Mutating a minibinder against an archaeal Mut7-C RNase domain protein

Target, a Mut7-C RNase domain-containing protein from Archaea: MKFIADTMLGTLARWLRILGFDTVYARDMGDDEIIQLAKLEDRIIISRDRELCGRVLGSILLSQDTLRNQIITVLGLHPPEQRSILTRCLECNSVLQTADKISVAEEVPEAVFSKLNEFWKCPGCKKVYWKGSHYDKMRDEANKIIAQCES

Starting binder: HKMKREMIKILEEILEILENLYDELFKKMFQEGGEKAEIIDEILEALELMIIITEYRIDKLEEEIAQ

Predicted starting complex, target first:
């Protein structure tokens, strides 16, 4: 399932990407642009704007809820695949690719490079990722949220 | 070796403070929404780097003691 989140939902968009969803974050887009892109790419609009959501059938209107409740609301409508967790770039939405350790030597802090041997790279924005404690915390939280939605 | 062990102890105390702050803000991010959650998310990114740097400094000092 593909989403487009409006400008007020940046952290939600990031967490939907963590959960493996193809999610466009509509930074610097007007409502008409959001609607056109959603139609062109077959995306579900997620927004807190009643007028925007009312213009497109199937849009997800979010109240002034917490981030946790926003994620749970989306997952209740569209369950994620567990295998897809942390497979996407959090910044640009591209699917991550494995990267050779030597090829990323100049792109990561020395502290990271010296400790770790497995790296991934976004083919779109070139951001480099690795499995550290932050990765573990995101994975564990994603799994908790999925378990809550399966109840 | 004495000075390096004392520095490791200080860095371990700093690391614990950073990790506790990270955990508290991580929870708070999920309890907030909108602009507040986004600000917390940005701070969490900075804390991640600080934790990594602190861990690296500890590792370097431990390597120097082992030599």
């Amino acid at each position: 399932m593909k989403f487009i989140a409006d400008t007020m939902l940046g952290t939600l968009a990031r967490w939907l990407r963590i959960l493996g969803f193809d999610t466009v974050y509509a930074r610097d887009m007007g409502d008409d642009e959001i609607i056109q892109l959603a139609k062109l790419e077959d995306r579900i609009i997620i927004s807190r704007d009643r007028e925007l959501c009312g213009r497109v059938l199937g849009s997800i209107l979010l109240s002034q809820d917490t981030l946790r409740n926003q994620i749970i609301t989306v997952l209740g409508l569209h369950p994620p695949e567990q295998r897809s967790i942390l497979t996407r770039c959090l910044e640009c939405n591209s699917v991550l690719q494995t990267a050779d350790k030597i090829s990323v030597a100049e792109e990561v802090p020395e502290a990271v490079f010296s400790k770790l041997n497995e790296f991934w790279k976004c083919p779109g924005c070139k951001k480099v990722y690795w499995k550290g404690s932050h990765y573990d915390k995101m994975r564990d939280e994603a799994n908790k949220i999925i378990a809550q939605c399966e109840s | 070796h004495k000075m390096k062990r004392e520095m490791i102890k200080i860095l371990e105390e700093i690391l614990e403070i950073l990790e506790n702050l990270y955990d508290e803000l991580f929870k708070k991010m999920f309890q907030e929404g909108g602009e507040k959650a986004e600000i917390i998310d940005e701070i969490l990114e900075a804390l991640e780097l600080m934790i990594i740097i602190t861990e690296y400094r500890i590792d370097k000092l431990e390597e120097e003691i082992a030599q």

Two binder helices lie across the site. The first sets Phe26 and Phe30 against target Trp15 and its neighbors, and Tyr22 against target His134. The second runs past target Thr11, Arg14 and Trp130 to the stretch from Glu110 to Lys115. All structures and changes in binding here are computed, not measured. Each variant is made from the best design so far, called the parent.

1. Rate Glu55 to Met with Tyr56 to Glu: helps, hurts, or neutral? Prediction: Neutral. Glu55 loses its salt bridge to target Lys115, as does binder Asp59, and position 56 loses its hydrogen bond to target Glu110. Both new side chains rest against target Pro109, and binder Phe26 gains packing, which may offset the losses. The parent stays.

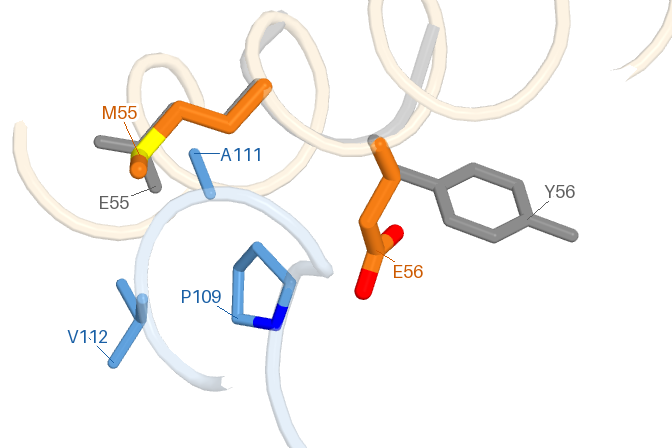
Glu55 to Met and Tyr56 to Glu near target Pro109, Ala111 and Val112, with old side chains gray (overlaid on the new pose), new ones orange and target residues blue. Only one of the repeated predictions is pictured each time, with dashes for its possible hydrogen bonds; some don't hold up in repeat predictions, and the text doesn't count them.

2. Does the variant with Glu38 to Gln and Glu45 to Gly still hold onto the target as well as before? Prediction: Yes, about as well. Position 38 loses its hydrogen bond to the backbone of target Gly10. Glycine gives up the salt bridge to target Arg14 but also removes a negative charge beside target Glu91, so the effects may cancel. Neither mutation is kept.

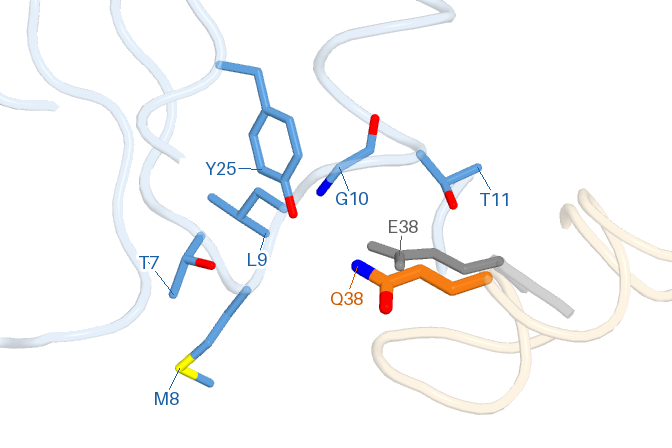
Glu38 to Gln near target Gly10, Thr11 and Tyr25.

3. Rank Glu38 to Asp with Glu42 to Arg against the parent: which binds more strongly? Prediction: The variant appears stronger. The shorter Asp38 trades the bond to target Gly10 for hydrogen bonds with the side chain and backbone of target Thr11. Position 42 has no lasting contact before or after. Aspartate's fit is a plausible cause, though it is not tested alone. Both mutations carry forward.

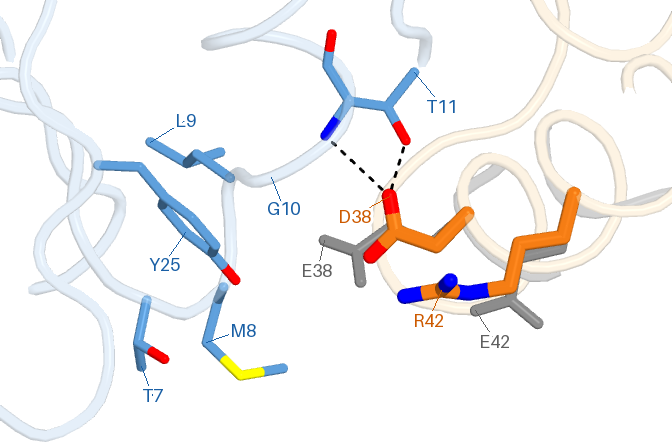
Glu38 to Asp and Glu42 to Arg, with target Gly10, Thr11 and Tyr25.

4. Rate Asp23 to His with Glu32 to Arg: helps, hurts, or neutral? Prediction: Hurts. On the first helix, the salt bridge from Asp23 to target Lys137 becomes a hydrogen bond. Loop position 32 keeps its backbone bond to target Leu67. Lost charge pairing may explain the decline, and the parent stays.

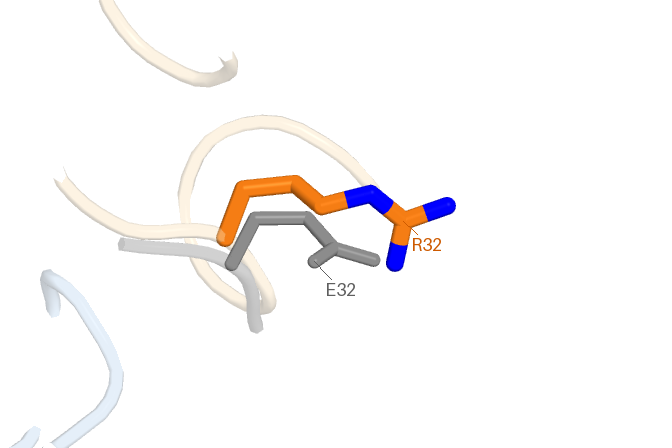
Glu32 to Arg, with no target residue near enough to draw.

5. With Asp38 to Glu, Asp41 to Gly and Glu48 to Arg, does the binder hold on as well as before? Prediction: No, less well. Glu38 only grazes target Thr11, Gly41 cannot form the salt bridge to target Arg14, and Arg48 loses most of the contact with target His134. Any of these losses along the second helix could be responsible. The variant is dropped.

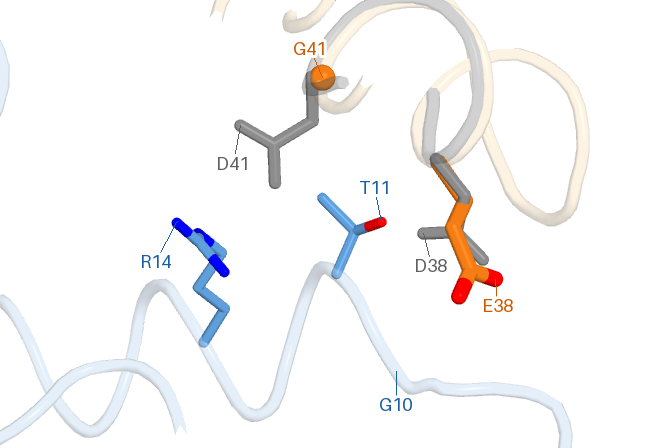
Asp38 to Glu and Asp41 to Gly near target Gly10, Thr11 and Arg14.

6. Which binds more strongly, the parent or the variant with Gln31 to Glu and Ala46 to Lys? Prediction: The variant looks stronger. At the end of the first helix, Gln31 merely brushes target Thr66, whereas the charged Glu31 forms a salt bridge with target Arg68. Position 46 stays out of regular contact. The bridge may contribute, and both mutations enter the parent.

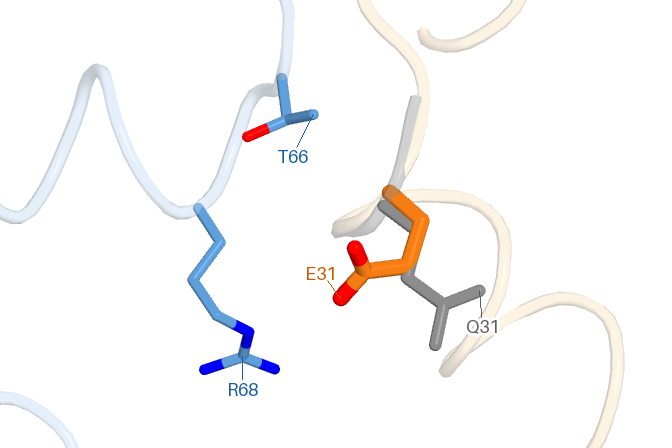
Gln31 to Glu beside target Thr66 and Arg68.

7. Rate Glu31 to Gln, Ile51 to Met and Lys60 to Glu together: helps, hurts, or neutral? Prediction: Helps greatly. The bridge to target Arg68 disappears, so it seems dispensable. Met51 just reaches target Ser133, and position 60 remains clear of the target. These contacts hardly explain the gain. Elsewhere, binder Glu48 acquires hydrogen bonds to target Trp130 and the Ser133 backbone, and binder Ile52 meets target Lys115, suggesting a better-seated second helix. This variant becomes the parent.

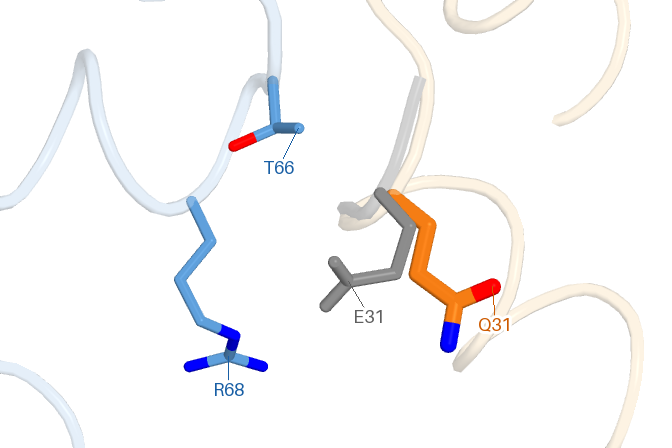
Glu31 to Gln beside target Thr66 and Arg68.

8. Does the variant with Asp41 to Ser and Arg42 to Glu keep its hold on the target? Prediction: It holds on less well. Neutral Ser41 cannot replace the salt bridge to target Arg14. Arg42, which in this parent pairs with target Glu91 despite the nearby positive charges of Arg14 and Lys127, gives way to a glutamate with no regular partner. Either lost pairing could matter. The parent stays.

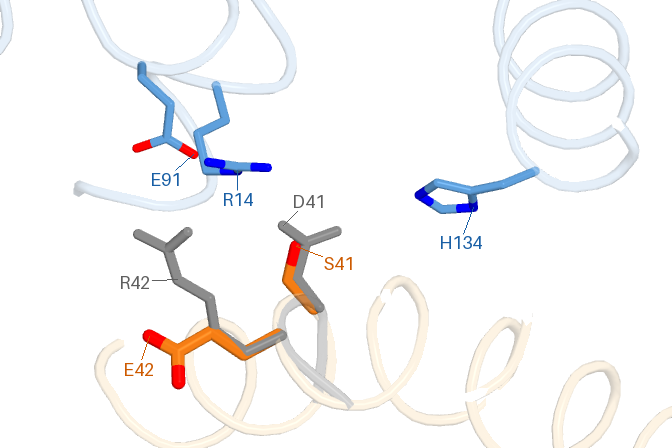
Asp41 to Ser and Arg42 to Glu, with target Arg14, Glu91 and His134.

9. Rank Tyr22 to Leu, Gly33 to Gln and Glu55 to Ala against the parent: which binds more strongly? Prediction: The parent, by far. Leucine lacks tyrosine's ring and hydroxyl, and it loses the packing and hydrogen bond with target His134. Gln33 adds a hydrogen bond from the loop to target Gln64, while position 55 touches target Lys115 only lightly either way. Binder Glu48 also loses target Trp130. Weakening around His134 is one likely cause, and nothing is kept.

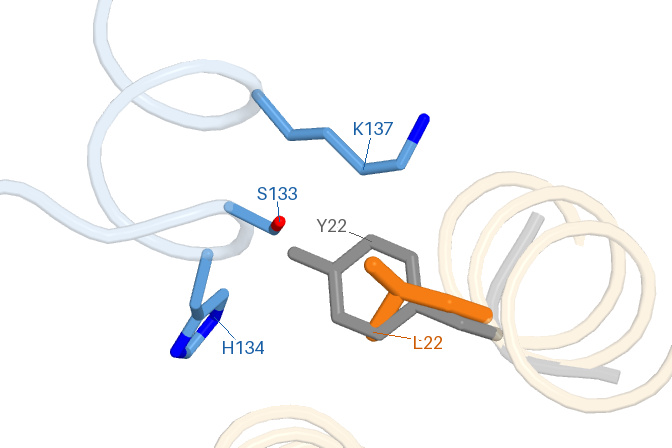
Tyr22 to Leu near target Ser133, His134 and Lys137.

10. Rate Glu32 to Thr with Tyr56 to Leu: helps, hurts, or neutral? Prediction: Hurts. Thr32 preserves the backbone bond to target Leu67. Leu56 still lies against target Ala111, Ser114 and Lys115, but loses the contact and hydrogen bond with Glu110. That may be the cost, although variant 1 tolerates losing this bond in a different setting. The parent stays.

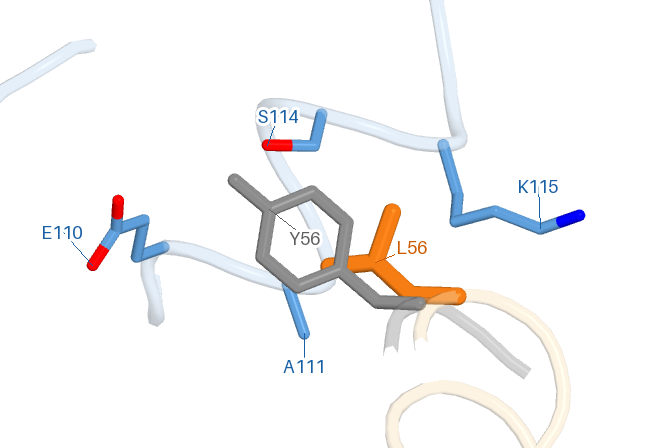
Tyr56 to Leu near target Glu110, Ala111, Ser114 and Lys115.

11. After Tyr22 to Met, Ala37 to Arg and Glu45 to Asp, does the binder hold on as well as before? Prediction: No, far less well. Met22 keeps the packing against target His134 but not the hydrogen bond. Ala37 sits against target Thr11, whereas the bulky arginine reaches to Leu67 and Gln70. The shorter Asp45 retains target Arg14 but misses Lys127. Binder Asp38 and Glu48 lose hydrogen bonds too, suggesting a wider disturbance. The variant is dropped.

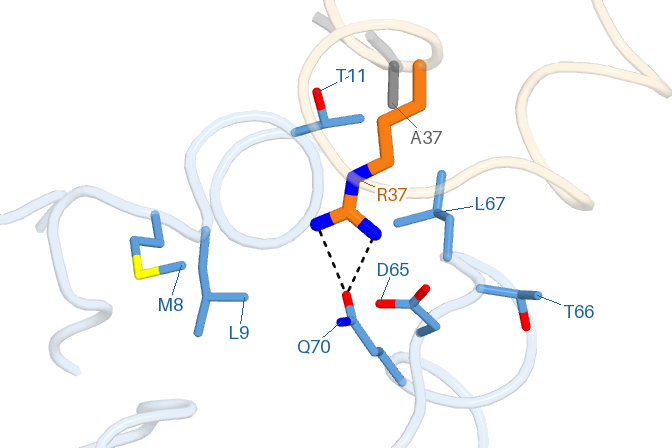
Ala37 to Arg near target Thr11, Leu67 and Gln70.

12. Which binds more strongly, the parent or the variant with Glu32 to Asp, Glu48 to Asp and Tyr56 to Leu? Prediction: The parent, by a wide margin. Position 32 keeps its backbone bond, and Leu56 loses target Glu110 and Ser114. Asp48 still bonds to the backbone of target Ser133 and His134 but, one carbon shorter, misses Trp130. The steeper fall than in variant 10 points toward Asp48, though position 32 also differs. Nothing carries forward.

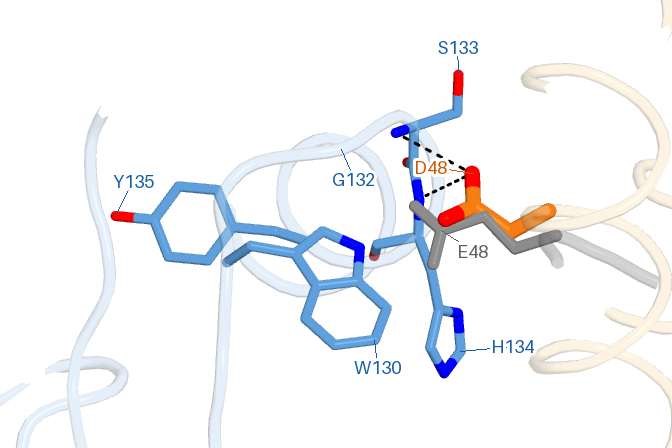
Glu48 to Asp near target Trp130, Ser133 and His134.

13. Rate Leu44 to Gln with Glu55 to Trp: helps, hurts, or neutral? Prediction: Hurts badly. Polar Gln44 abandons leucine's contact with target His134. Trp55 turns a light touch on target Lys115 into packing against Ala111 and Lys115, yet binder Glu48 loses its bonds to target Trp130 and Ser133. The missing leucine or the added bulk may unseat the helix. The parent stays.

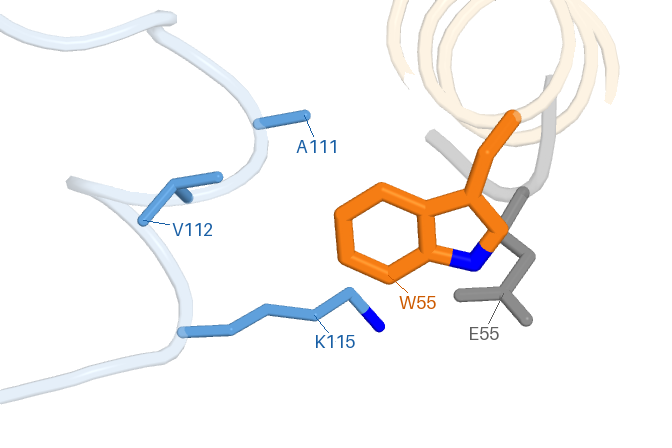
Glu55 to Trp near target Ala111, Val112 and Lys115.

14. Does the variant with Glu45 to Asn and Glu48 to Leu hold on as well as before? Prediction: No, much less well. Uncharged Asn45 loses the salt bridges to target Arg14 and Lys127. Leu48 touches target His134, but its side chain cannot hydrogen-bond to Trp130 or the nearby backbone, and the binder shifts position. Since variant 2 tolerates an uncharged residue at 45, Leu48 is the likelier cause, though that parent differs. Neither mutation is kept.

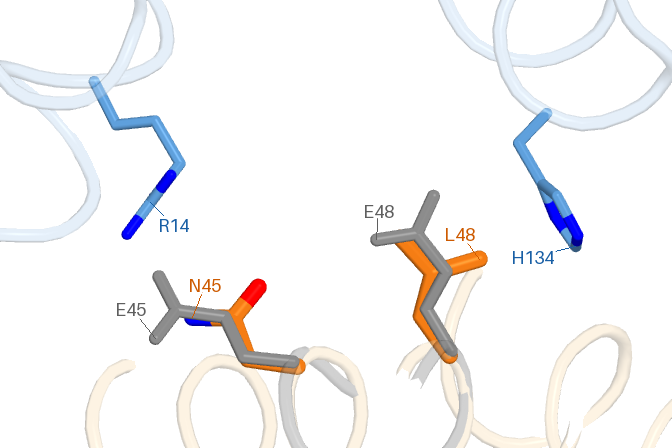
Glu45 to Asn and Glu48 to Leu near target Arg14 and His134, with the old binder overlaid on the new pose.

15. Rank Ile53 to Leu with Tyr56 to Phe against the parent: which binds more strongly? Prediction: The parent is far stronger. Leu53 only skims target Ala111, where isoleucine makes firm contact. Phe56, lacking the hydroxyl, loses target Glu110, Ser114 and Lys115 and keeps only Ala111. Binder Glu48 again loses target Trp130 and Ser133, so even conservative swaps seem able to unsettle this helix. The variant is dropped.

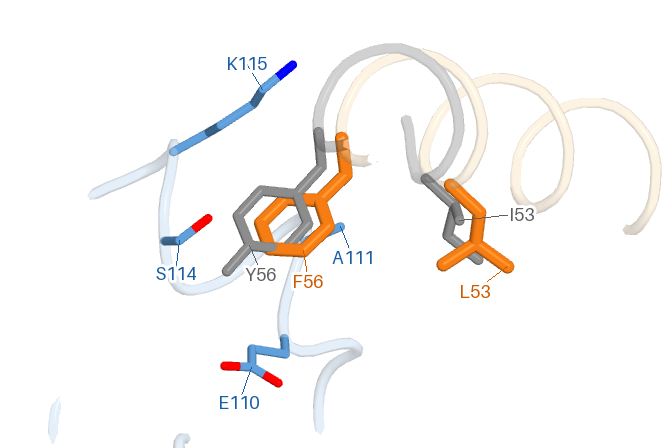
Ile53 to Leu and Tyr56 to Phe near target Glu110, Ala111, Ser114 and Lys115.

16. Rate Glu45 to Asp, Leu49 to Phe and Asp59 to Glu together: helps, hurts, or neutral? Prediction: Hurts badly. Asp45 keeps target Arg14, loses Lys127 and remains near the negative Glu91. Phe49 and Glu59 retain their predecessors' partners, target Pro109 and Lys115 respectively. Binder Glu48 loses target Trp130 and Ser133, and binder Ile52 loses Lys115, perhaps because the shorter acid or larger ring alters the fit. The parent stays.

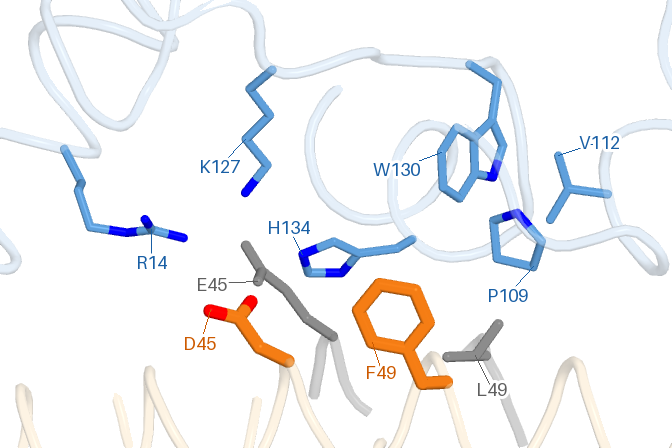
Glu45 to Asp and Leu49 to Phe near target Arg14, Pro109, Lys127 and Trp130.

The best design overall is variant 7, predicted to bind far better than the start. It carries Asp38, Arg42, Lys46, Met51 and Glu60, with position 31 back to glutamine.

Final binder: HKMKREMIKILEEILEILENLYDELFKKMFQEGGEKADIIDRILEKLELMMIITEYRIDELEEEIAQ

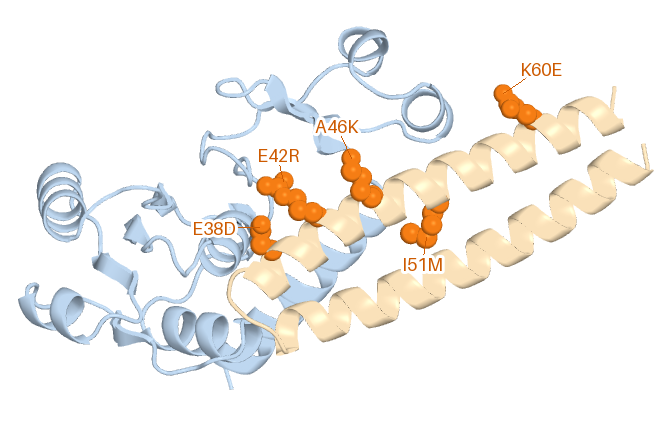
The final complex, with the target pale blue, the binder pale orange and side chains that differ from the start as orange spheres.

What does this target want? No mutation is tested alone, so these preferences are inferred. The predictions most consistently favor glutamate at binder position 48, long and polar enough to reach target Trp130 and the backbone of Ser133 and His134. Every variant that falls far below its parent loses that Trp130 bond. They also favor Tyr22 and Leu44 against target His134, small Ala37 and Asp38 beside target Thr11, and acids at 23, 41 and 45 facing target Lys137, Arg14 and Lys127, with Arg42 near target Glu91.

Further along, the final model favors aliphatic Leu49, Ile52 and Ile53 against the target stretch from Pro109 to Lys115, with Tyr56 bonding to Glu110 and Asp59 pairing with Lys115. Binder Phe26 and Phe30 supply aromatic packing around target Trp15, though neither is ever varied. The predictions disfavor variants that shorten or neutralize Glu48, remove the hydroxyl of Tyr22, or put arginine at 37, phenylalanine at 49 or tryptophan at 55. A new contact at the edge appears to be poor compensation for disturbing the bonds around Glu48.